A minibinder against sorting nexin-4, one step at a time

The surface of sorting nexin-4 that this binder covers is part strand and part helix. The strands offer backbone groups and threonine hydroxyls, while the helical part exposes a valine, a tryptophan and a leucine among several lysines and arginines. The binder is 67 residues long and meets this surface mainly with its first helix, its third helix and the loop leading into the third.

Target sequence: MEDCLAKKMEITVSEAEKRTGRNAMNMQETYTAYLIETRAVESQGEGQCAPVDSLWRRYSEFELLRNYLSVTYPHIVVPPLPEKRADFVWHKLSADNMDPDFVERRRIGLENFLLRVASHPVLCQDKIFYSFLTQV

Starting binder sequence: SYSRVQRVIEDLLDRAERGEIDLRREFRAAVRRMIEEGDPAVKDWDSEGINDVAESLEEVARERRAQ

The predicted pose of the binder on its target:
């Protein structure tokens, strides 16, 4: 069993925040940013004092990461991202609508995506993935 | 409410089938109005989500015309 990143680092996606920015045409747009929190898992006498590092990523940045992984590892089934708004809307219109809020559902799905990548014996070693988690 | 989003979608698809309309523009305007009114069904929507659904609506409308 490989020593995957998931054994060395706690990863959570803990917050979602709507933001306003400008697109490539300098037009105002809104989007949701998600807070990625990471903490080193220490068993070497530091106890539970390891600091939590954090950074914000938007859904399109997760899409770029997943696309990069899919291109770089074409024979690996890369974990899926949570569904897009359109898919959620169509499901909600066609079924009993007892699911949680879209943003909360996506937050959970993004957390699961990161944990699955971090637990994969090949993907967990990828430097771009590590940079996605840690580099502002 | 979510039934309002459903009615907007159904109305726009019906109108697109009966005549030429700008689906993206119409959908965006309708949802932005709902957001301004504080409708809880769209409270967490953003431009990303609005555009994603609008693209899906155009594809559905295109598929209906091709049948």
């Amino acid at each position: 069993m490989e020593d995957c990143l998931a054994k060395k680092m706690e990863i959570t996606v803990s917050e979602a925040e709507k933001r306003t920015g400008r697109n490539a045409m300098n037009m105002q747009e809104t989007y949701t940013a998600y807070l990625i929190e990471t903490r080193a898992v220490e068993s070497q006498g530091e106890g539970q004092c390891a600091p939590v590092d954090s950074l914000w990523r938007r859904y399109s940045e997760f899409e770029l990461l997943r696309n990069y992984l899919s291109v770089t590892y074409p024979h690996i089934v890369v974990p899926p991202l949570p569904e897009k708004r359109a898919d959620f809307v169509w499901h909600k219109l066609s079924a009993d609508n007892m699911d949680p809020d879209f943003v909360e559902r996506r937050r959970i799905g993004l957390e699961n995506f990161l944990l699955r990548v971090a637990s994969h014996p090949v993907l967990c070693q990828d430097k771009i993935f590590y940079s996605f988690l840690t580099q502002v | 409410s979510y039934s309002r989003v459903q009615r907007v979608i159904e109305d726009l698809l019906d109108r697109a089938e009966r005549g030429e309309i700008d689906l993206r523009r119409e959908f965006r305007a309708a949802v932005r109005r709902m957001i301004e009114e504080g409708d809880p069904a769209v409270k967490d929507w953003d431009s990303e989500g609005i555009n994603d659904v609008a693209e899906s609506l155009e594809e559905v409308a295109r598929e209906r015309r091709a049948q």

All structures and outcomes here came from computation, and none was measured at the bench. At each step, one or two swaps were made in the parent, meaning the best design up to that point, and the variant was compared with it. Swaps were carried forward only if the variant ranked higher.

The first step was Glu48→Gln/Ser56→Asp, both in the binder's third helix. Glu48 had rested against target Tyr59 and formed a salt bridge with target Arg106, while Ser56 had hydrogen-bonded to target Trp90. The prediction was that with these swaps the binder might well bind less avidly. The variant could not be placed reliably on the target. Neutralizing one partner of a salt bridge could have been costly, as could putting a charge beside an indole ring, and this step did not separate the two.

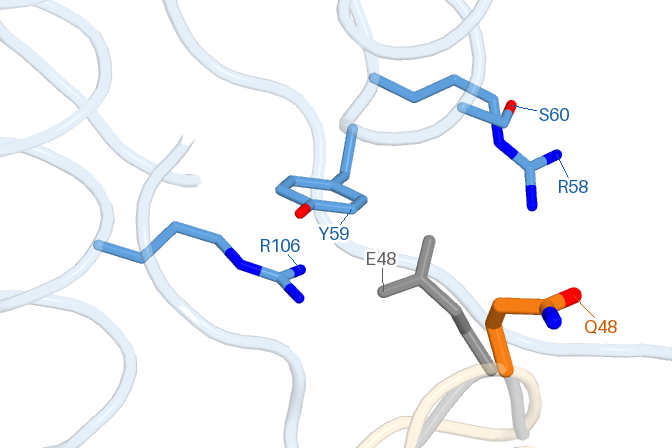
Glu48→Gln, laid onto the parent's pose, with the old side chain in gray, the new one in orange, and target Arg58, Tyr59, Ser60 and Arg106 in blue. Throughout, dashed lines are the polar contacts of just the one model drawn; the text follows the consensus of the predictions, so the two can differ.

Trp45→Arg changed the loop before the third helix, where the tryptophan had lain against target Arg85 and Val89 and its backbone had hydrogen-bonded to target Lys18. Versus the parent, the variant was predicted to bind worse. No dependable model of the complex emerged. An arginine would presumably cover the valine less well than a broad ring, and it would bring a positive charge close to target Arg85.

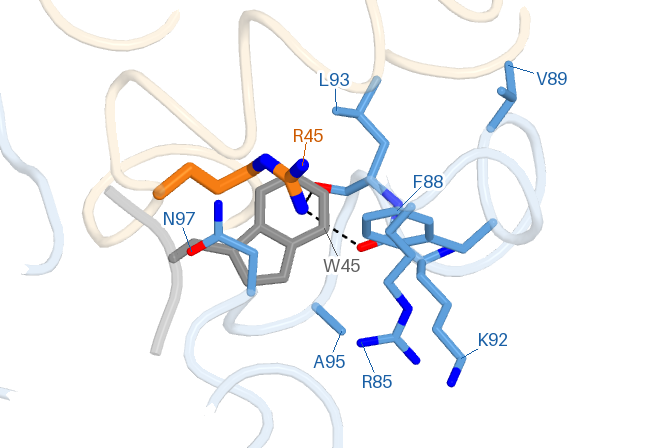
Trp45→Arg, with target residues including Arg85, Phe88, Val89 and Lys92.

In the first helix, Gln6→Arg replaced a side chain that had leaned on target Leu93. In terms of predicted binding, this was neither a gain nor a loss, and the parent stayed. The arginine kept the leucine contact and added a hydrogen bond to that residue's backbone. Elsewhere, binder Glu48 gained a backbone hydrogen bond with target Thr30 and a salt bridge with target Arg58. A longer list of contacts did not amount to a better design.

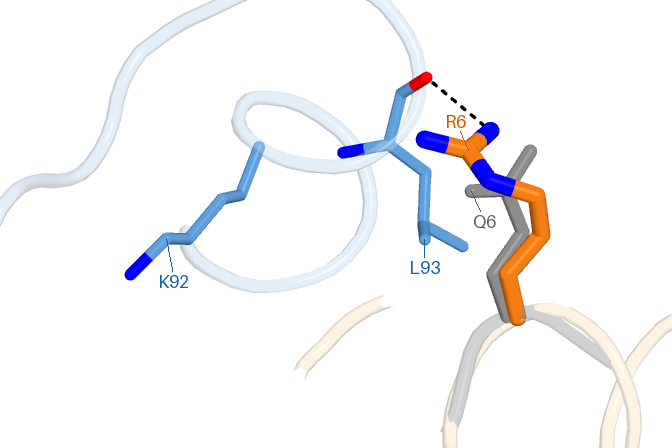
Gln6→Arg beside target Lys92 and Leu93.

Lys43→Glu reversed the charge of a loop residue whose backbone had hydrogen-bonded to target Lys18. With this swap, the binder was expected to bind much as before, so it was not kept. The glutamate only grazed Lys18. Since the original bond had come from the main chain, the lysine side chain had probably contributed little directly.

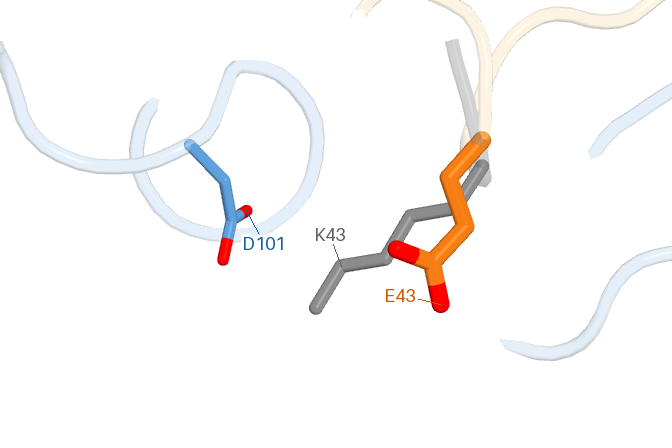
Lys43→Glu, shown with target Asp101.

Glu55→Asp shortened a third-helix side chain that had made no lasting contact with the target. The variant was computed to bind about as well as the parent, which remained in place. The aspartate also stayed clear of the target, and keeping the same charge outside the interface likely changed little that mattered.

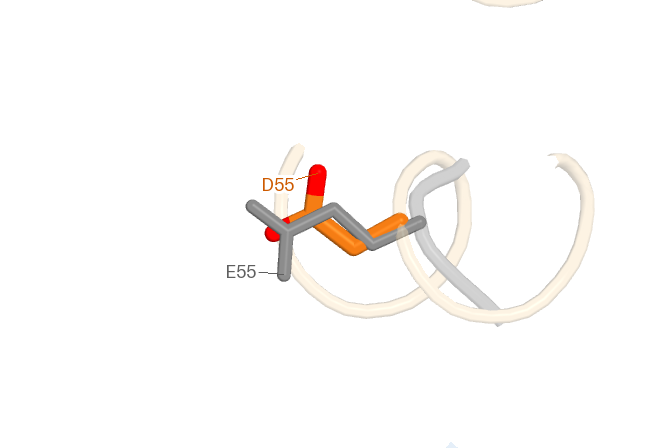
Glu55→Asp, with no target residue near enough to be drawn.

Next came Glu48→Leu/Val60→Glu in the third helix. Glu48 had engaged target Tyr59 and Arg106, and Val60 had sat against target Trp90. For modelled binding, the pair was a setback relative to the parent. The variant's position on the target was uncertain. Either swap could have been responsible, since one removed the charge facing an arginine and the other put a charge into a nonpolar contact.

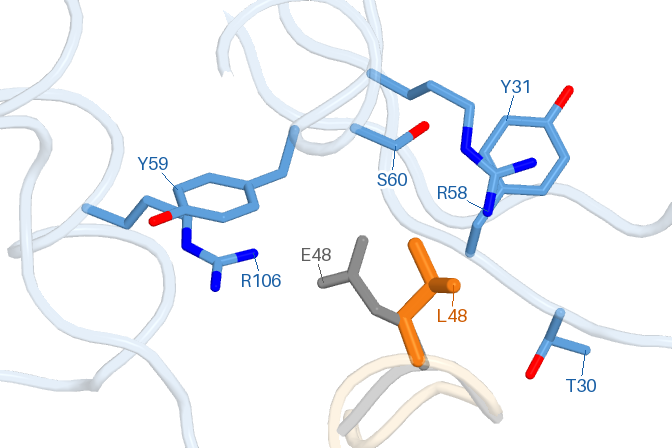
Glu48→Leu, laid onto the parent's pose, with target residues including Arg58, Tyr59 and Arg106.

Tyr2→Gln/Trp45→Glu exchanged two aromatic residues for polar ones. Tyr2, near the binder's amino terminus, had touched target Val89 and Lys92, and Trp45 had covered target Arg85 and Val89. The calculation suggested that this binder might well hold the target less avidly. It gave no trustworthy pose. Both rings that had met Val89 were gone, so lost nonpolar packing is a reasonable guess, though the share of each swap is unknown.

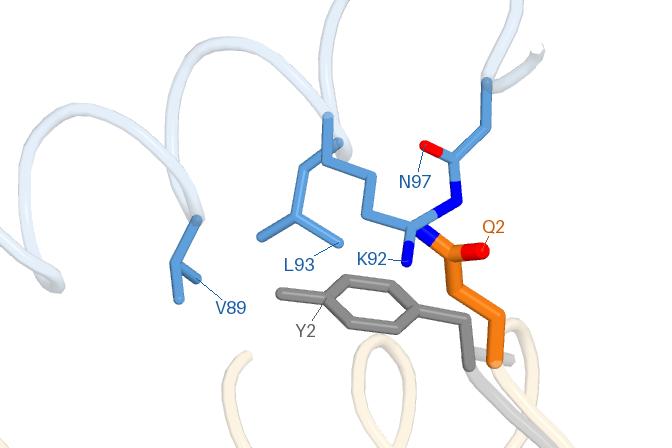
Tyr2→Gln, laid onto the parent's pose, with target Val89, Lys92, Leu93 and Asn97.

Asp52→Ala trimmed a third-helix residue that had lain against target Lys84 and hydrogen-bonded to the backbone of target Arg85 and Ala86. Compared with the parent, it was predicted to bind worse. The alanine's contacts could not be established. Those target residues sit at the start of a helix, where free backbone amides welcome a carboxylate, so the aspartate probably supplied a cap that a methyl group could not.

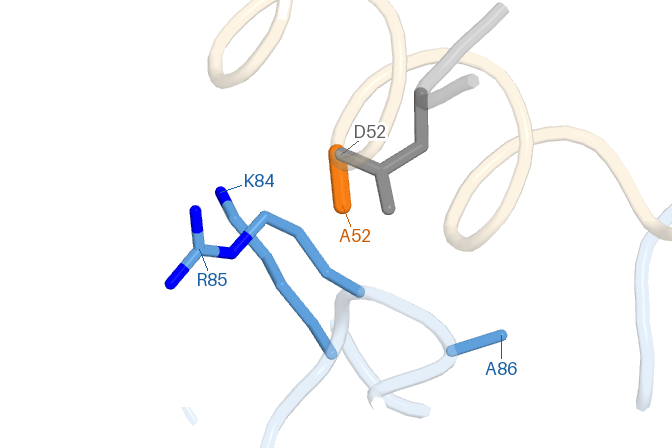
Asp52→Ala, with target Lys84, Arg85 and Ala86.

Gln6→Arg/Lys43→Glu combined two swaps already tried singly. In the parent, Gln6 had touched target Leu93, and the backbone of Lys43 had bonded to target Lys18. In predicted binding, the combination was an improvement, and it became the new parent. Binder Arg6 lay against Leu93 and hydrogen-bonded to its backbone, while binder Glu43 retained the main-chain bond to Lys18. Neither swap had helped alone, and the contacts do not make clear why they did together.

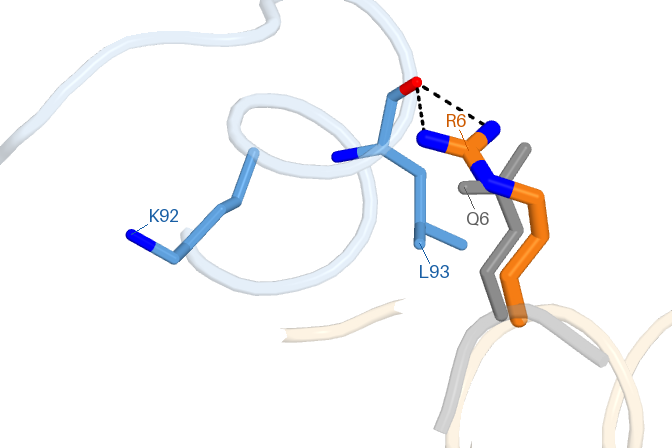
Gln6→Arg in the paired variant, with target Lys92 and Leu93.

Ala41→Asp put a carboxylate at a loop position that had no regular partner on the target. With it, the binder was predicted to bind far more avidly, and the swap was carried forward. The aspartate made no persistent contact either. Binder Tyr2 settled against target Val89, as in the starting design, and binder Glu43 lost its bond to target Lys18, but these shifts hardly explain so large a gain. The aspartate may have steadied the loop or been drawn from a distance to the target's basic residues.

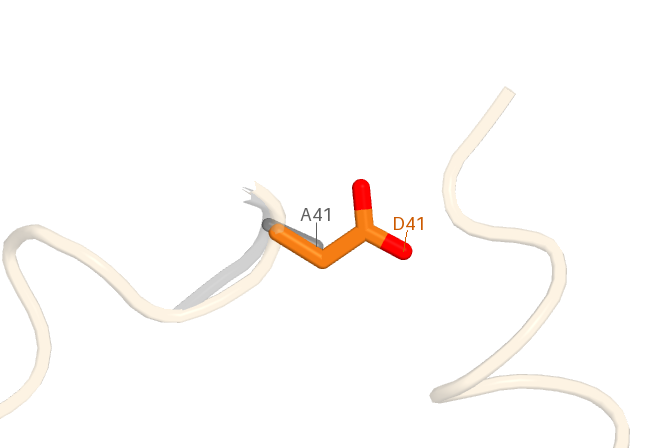
Ala41→Asp, with no target residue within drawing range.

The next step was Ile9→Met/Asp44→His. Ile9, in the first helix, had packed against target Trp90. Asp44, in the loop, had held target Arg85 through a salt bridge and a backbone hydrogen bond, and had touched target Val103 while lying near the like charge of target Asp101. Versus the parent, the variant was computed to bind far worse. It had no well-defined placement. Losing the salt bridge may have outweighed any relief from repulsion, although the more flexible methionine could also have contributed.

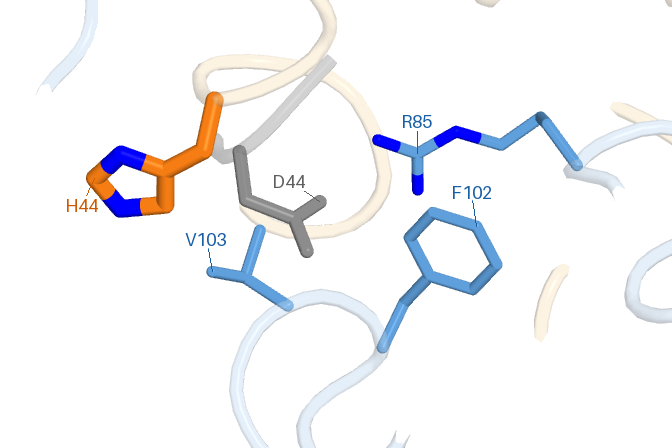
Asp44→His, with target Arg85, Phe102 and Val103.

Ser47→Leu altered the start of the third helix, where the serine had nestled against Glu29 and Thr30 on a target strand, hydrogen-bonding to Thr30 through both its main chain and its hydroxyl. In terms of expected binding, this was a long way backward from the parent. The modelling yielded no convincing complex. Leucine cannot make the hydroxyl's bonds, and its bulk may also have held the two backbones apart.

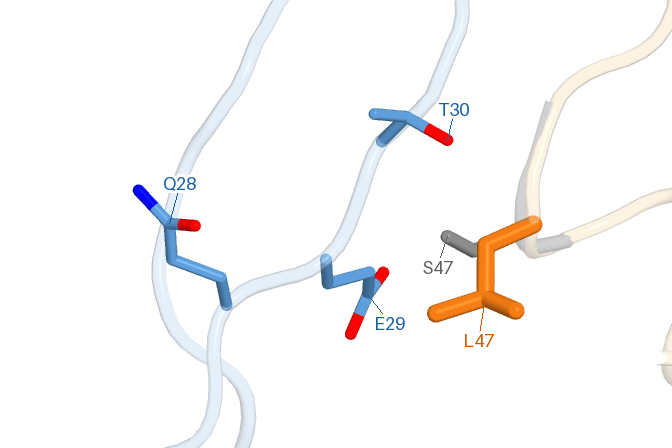
Ser47→Leu, with target Gln28, Glu29 and Thr30.

Arg6→Glu reversed a charge in the first helix, where the arginine had contacted target Leu93 and bonded to its backbone. By prediction, the binder might well bind more avidly with this swap, and the variant became the parent. The glutamate lay against target Lys92 and Leu93 and formed a salt bridge with the lysine. Binder Leu13 now reached target Trp90 and binder Glu43 regained its bond to target Lys18, while binder Tyr2 left target Val89 and Lys92. The likeliest reason for the gain is the charge pairing with Lys92, which neither glutamine nor arginine could offer.

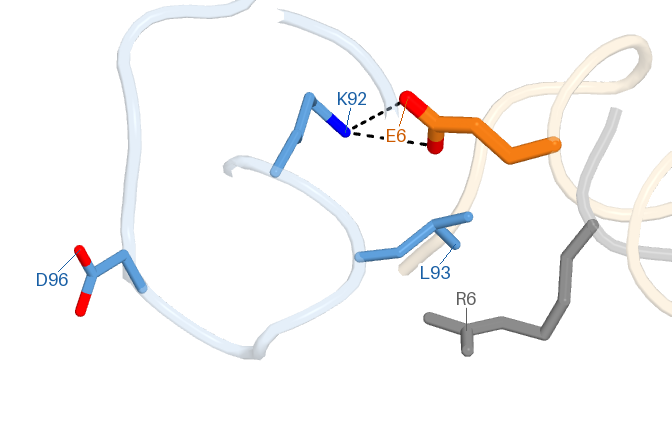
Arg6→Glu, with target Lys92, Leu93 and Asp96.

Asp46→Thr/Ser47→Phe changed neighbors at the junction of the loop and the third helix. Asp46 had touched target Thr30 and Tyr31 and hydrogen-bonded to the backbone and side chain of target Thr32, while Ser47 had been bonded to target Thr30. Against the parent, the pair was predicted to bind far worse. No reliable contacts could be read. The result fits the idea that binder position 47 resists large nonpolar groups, and it leaves the effect of the new threonine unknown.

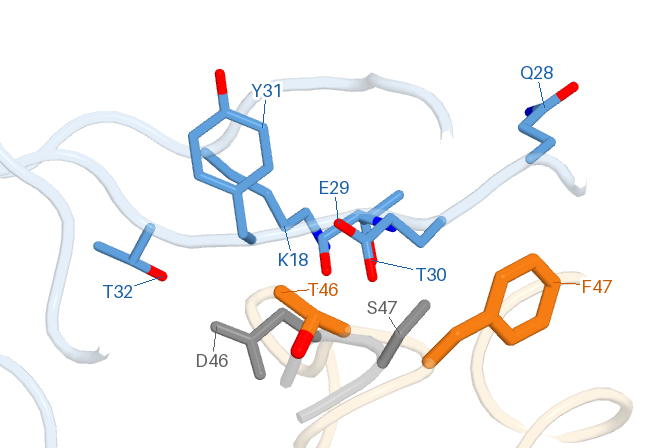
Asp46→Thr/Ser47→Phe, laid onto the parent's pose, with target Lys18 and Gln28 through Thr32.

Ser56→Val replaced the third-helix serine that had hydrogen-bonded to target Trp90. For computed binding, it was a large loss relative to the parent. Where this variant would sit was unclear. Valine might seem a natural neighbor for tryptophan, but the indole also has a nitrogen that can donate a hydrogen bond. The swap probably removed that bond's acceptor, and a branched side chain may have fitted the space or the helix poorly.

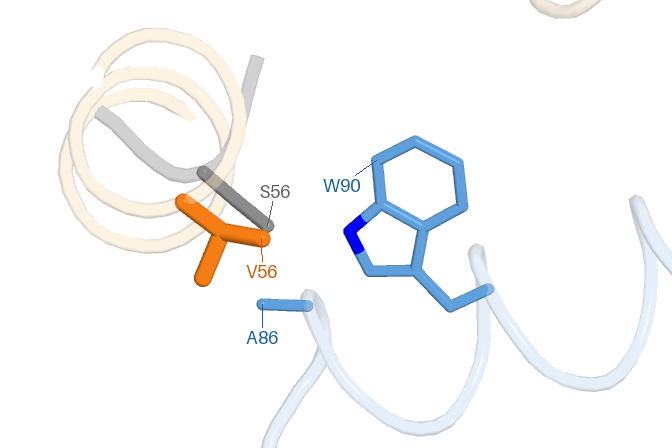
Ser56→Val, with target Ala86 and Trp90.

Glu43→Ala/Trp45→Phe returned to the loop. Both old residues had bonded to target Lys18 through their backbones, and the tryptophan had also spanned target Arg85 and Val89. With these swaps, the binder was expected to bind far less avidly. The complex was too uncertain to inspect. A smaller ring may have covered too little of the target, in keeping with the other replacements of Trp45, but removing the glutamate's charge could have mattered too.

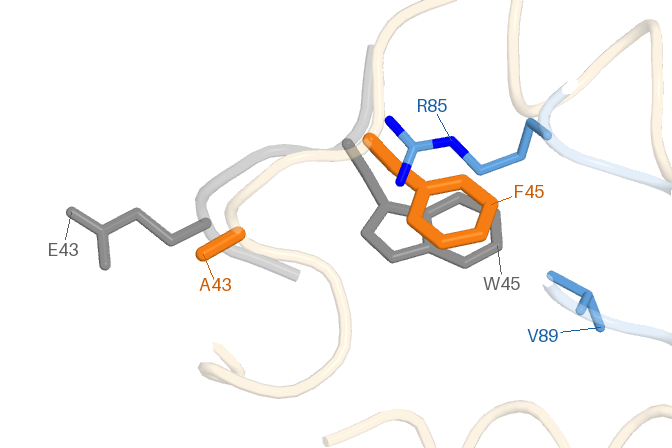
Glu43→Ala/Trp45→Phe, with target Arg85 and Val89.

Ser47→Asp/Gly49→Asp added two carboxylates early in the third helix. Ser47 had been fitted against target Glu29 and Thr30, and Gly49 had only brushed target Arg85. Versus the parent, the variant was modelled as binding worse. Binder Asp47 reproduced the serine's contacts and binder Asp49 formed a salt bridge with Arg85, while binder Asp52 lost its packing against target Ala86. These contacts do not readily explain the decline. Repulsion from target Glu29 or crowding near Arg85 may have cost more than the new bridge returned.

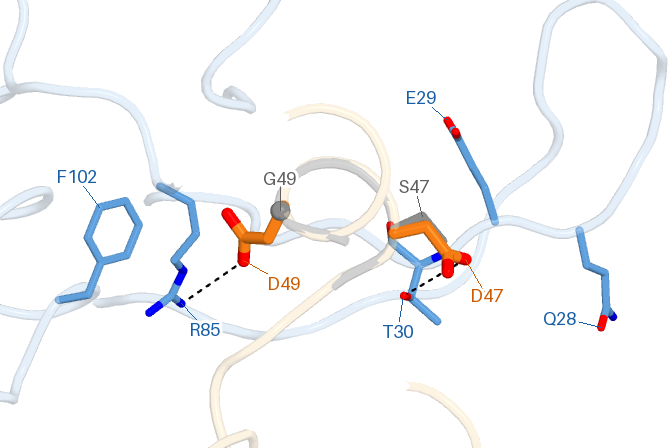
Ser47→Asp/Gly49→Asp, with target Gln28, Glu29, Thr30, Arg85 and Phe102.

Gly49→Trp put the largest side chain where the third helix had carried none and had just skimmed target Arg85. In terms of predicted binding, it fell far behind the parent. No credible arrangement of the two proteins was obtained. The glycine probably let the helix approach the target closely, leaving too little room for an indole.

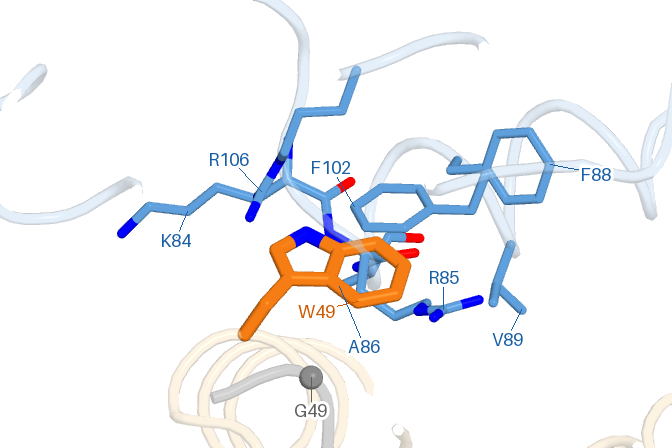
Gly49→Trp, laid onto the parent's pose, with target residues including Arg85, Ala86, Phe102 and Arg106.

The best design of the series carried Gln6→Glu/Ala41→Asp/Lys43→Glu relative to the start. It was predicted to bind far better than the starting design, and its interface was modelled with confidence. In that model, binder Tyr2 lay against target Leu93 and hydrogen-bonded to its backbone.

Final binder sequence: SYSRVERVIEDLLDRAERGEIDLRREFRAAVRRMIEEGDPDVEDWDSEGINDVAESLEEVARERRAQ

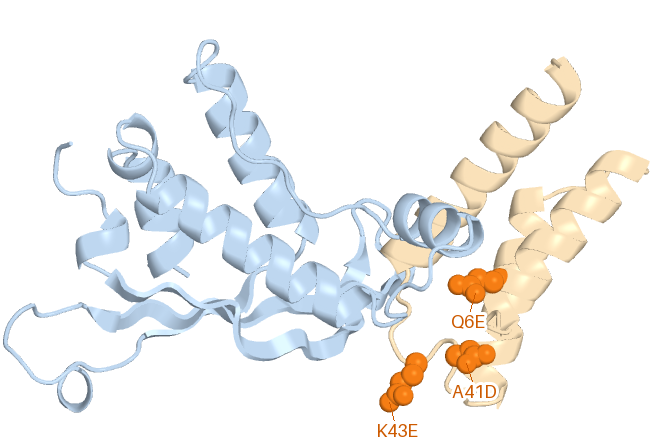
The whole final complex, with the target in pale blue, the binder in pale orange, and the side chains that differ from the start as orange spheres.

Taken together, the predictions favor a binder that meets the target's strand with short polar side chains, Asp46 and Ser47, and caps the helix at target Arg85 and Ala86 with Asp52. They favor keeping binder Trp45 across target Arg85 and Val89. Around target Trp90, the best model places the binder's nonpolar Ile9, Leu13, Leu57 and Val60, with the small hydroxyl of Ser56 supplying a hydrogen bond. Single swaps support the choices at binder positions 45, 47, 52 and 56, while the rest depend on paired swaps or on contacts alone.

The predictions also favor well-placed acids, with binder Glu6 facing target Lys92 and, on the less direct evidence of paired swaps, binder Asp44 and Glu48 facing target Arg85 and Arg106. Binder Asp41 was strongly favored despite having no steady partner, whereas Glu43 helped only in combination. Negative charge was not welcome everywhere, since the paired variants with acids at binder positions 45, 47, 49, 56 or 60 all ranked lower. Above all, the predictions argue against giving up the binder's tryptophan at 45, making 47, 52 or 56 nonpolar, or putting bulk in place of the glycine at 49.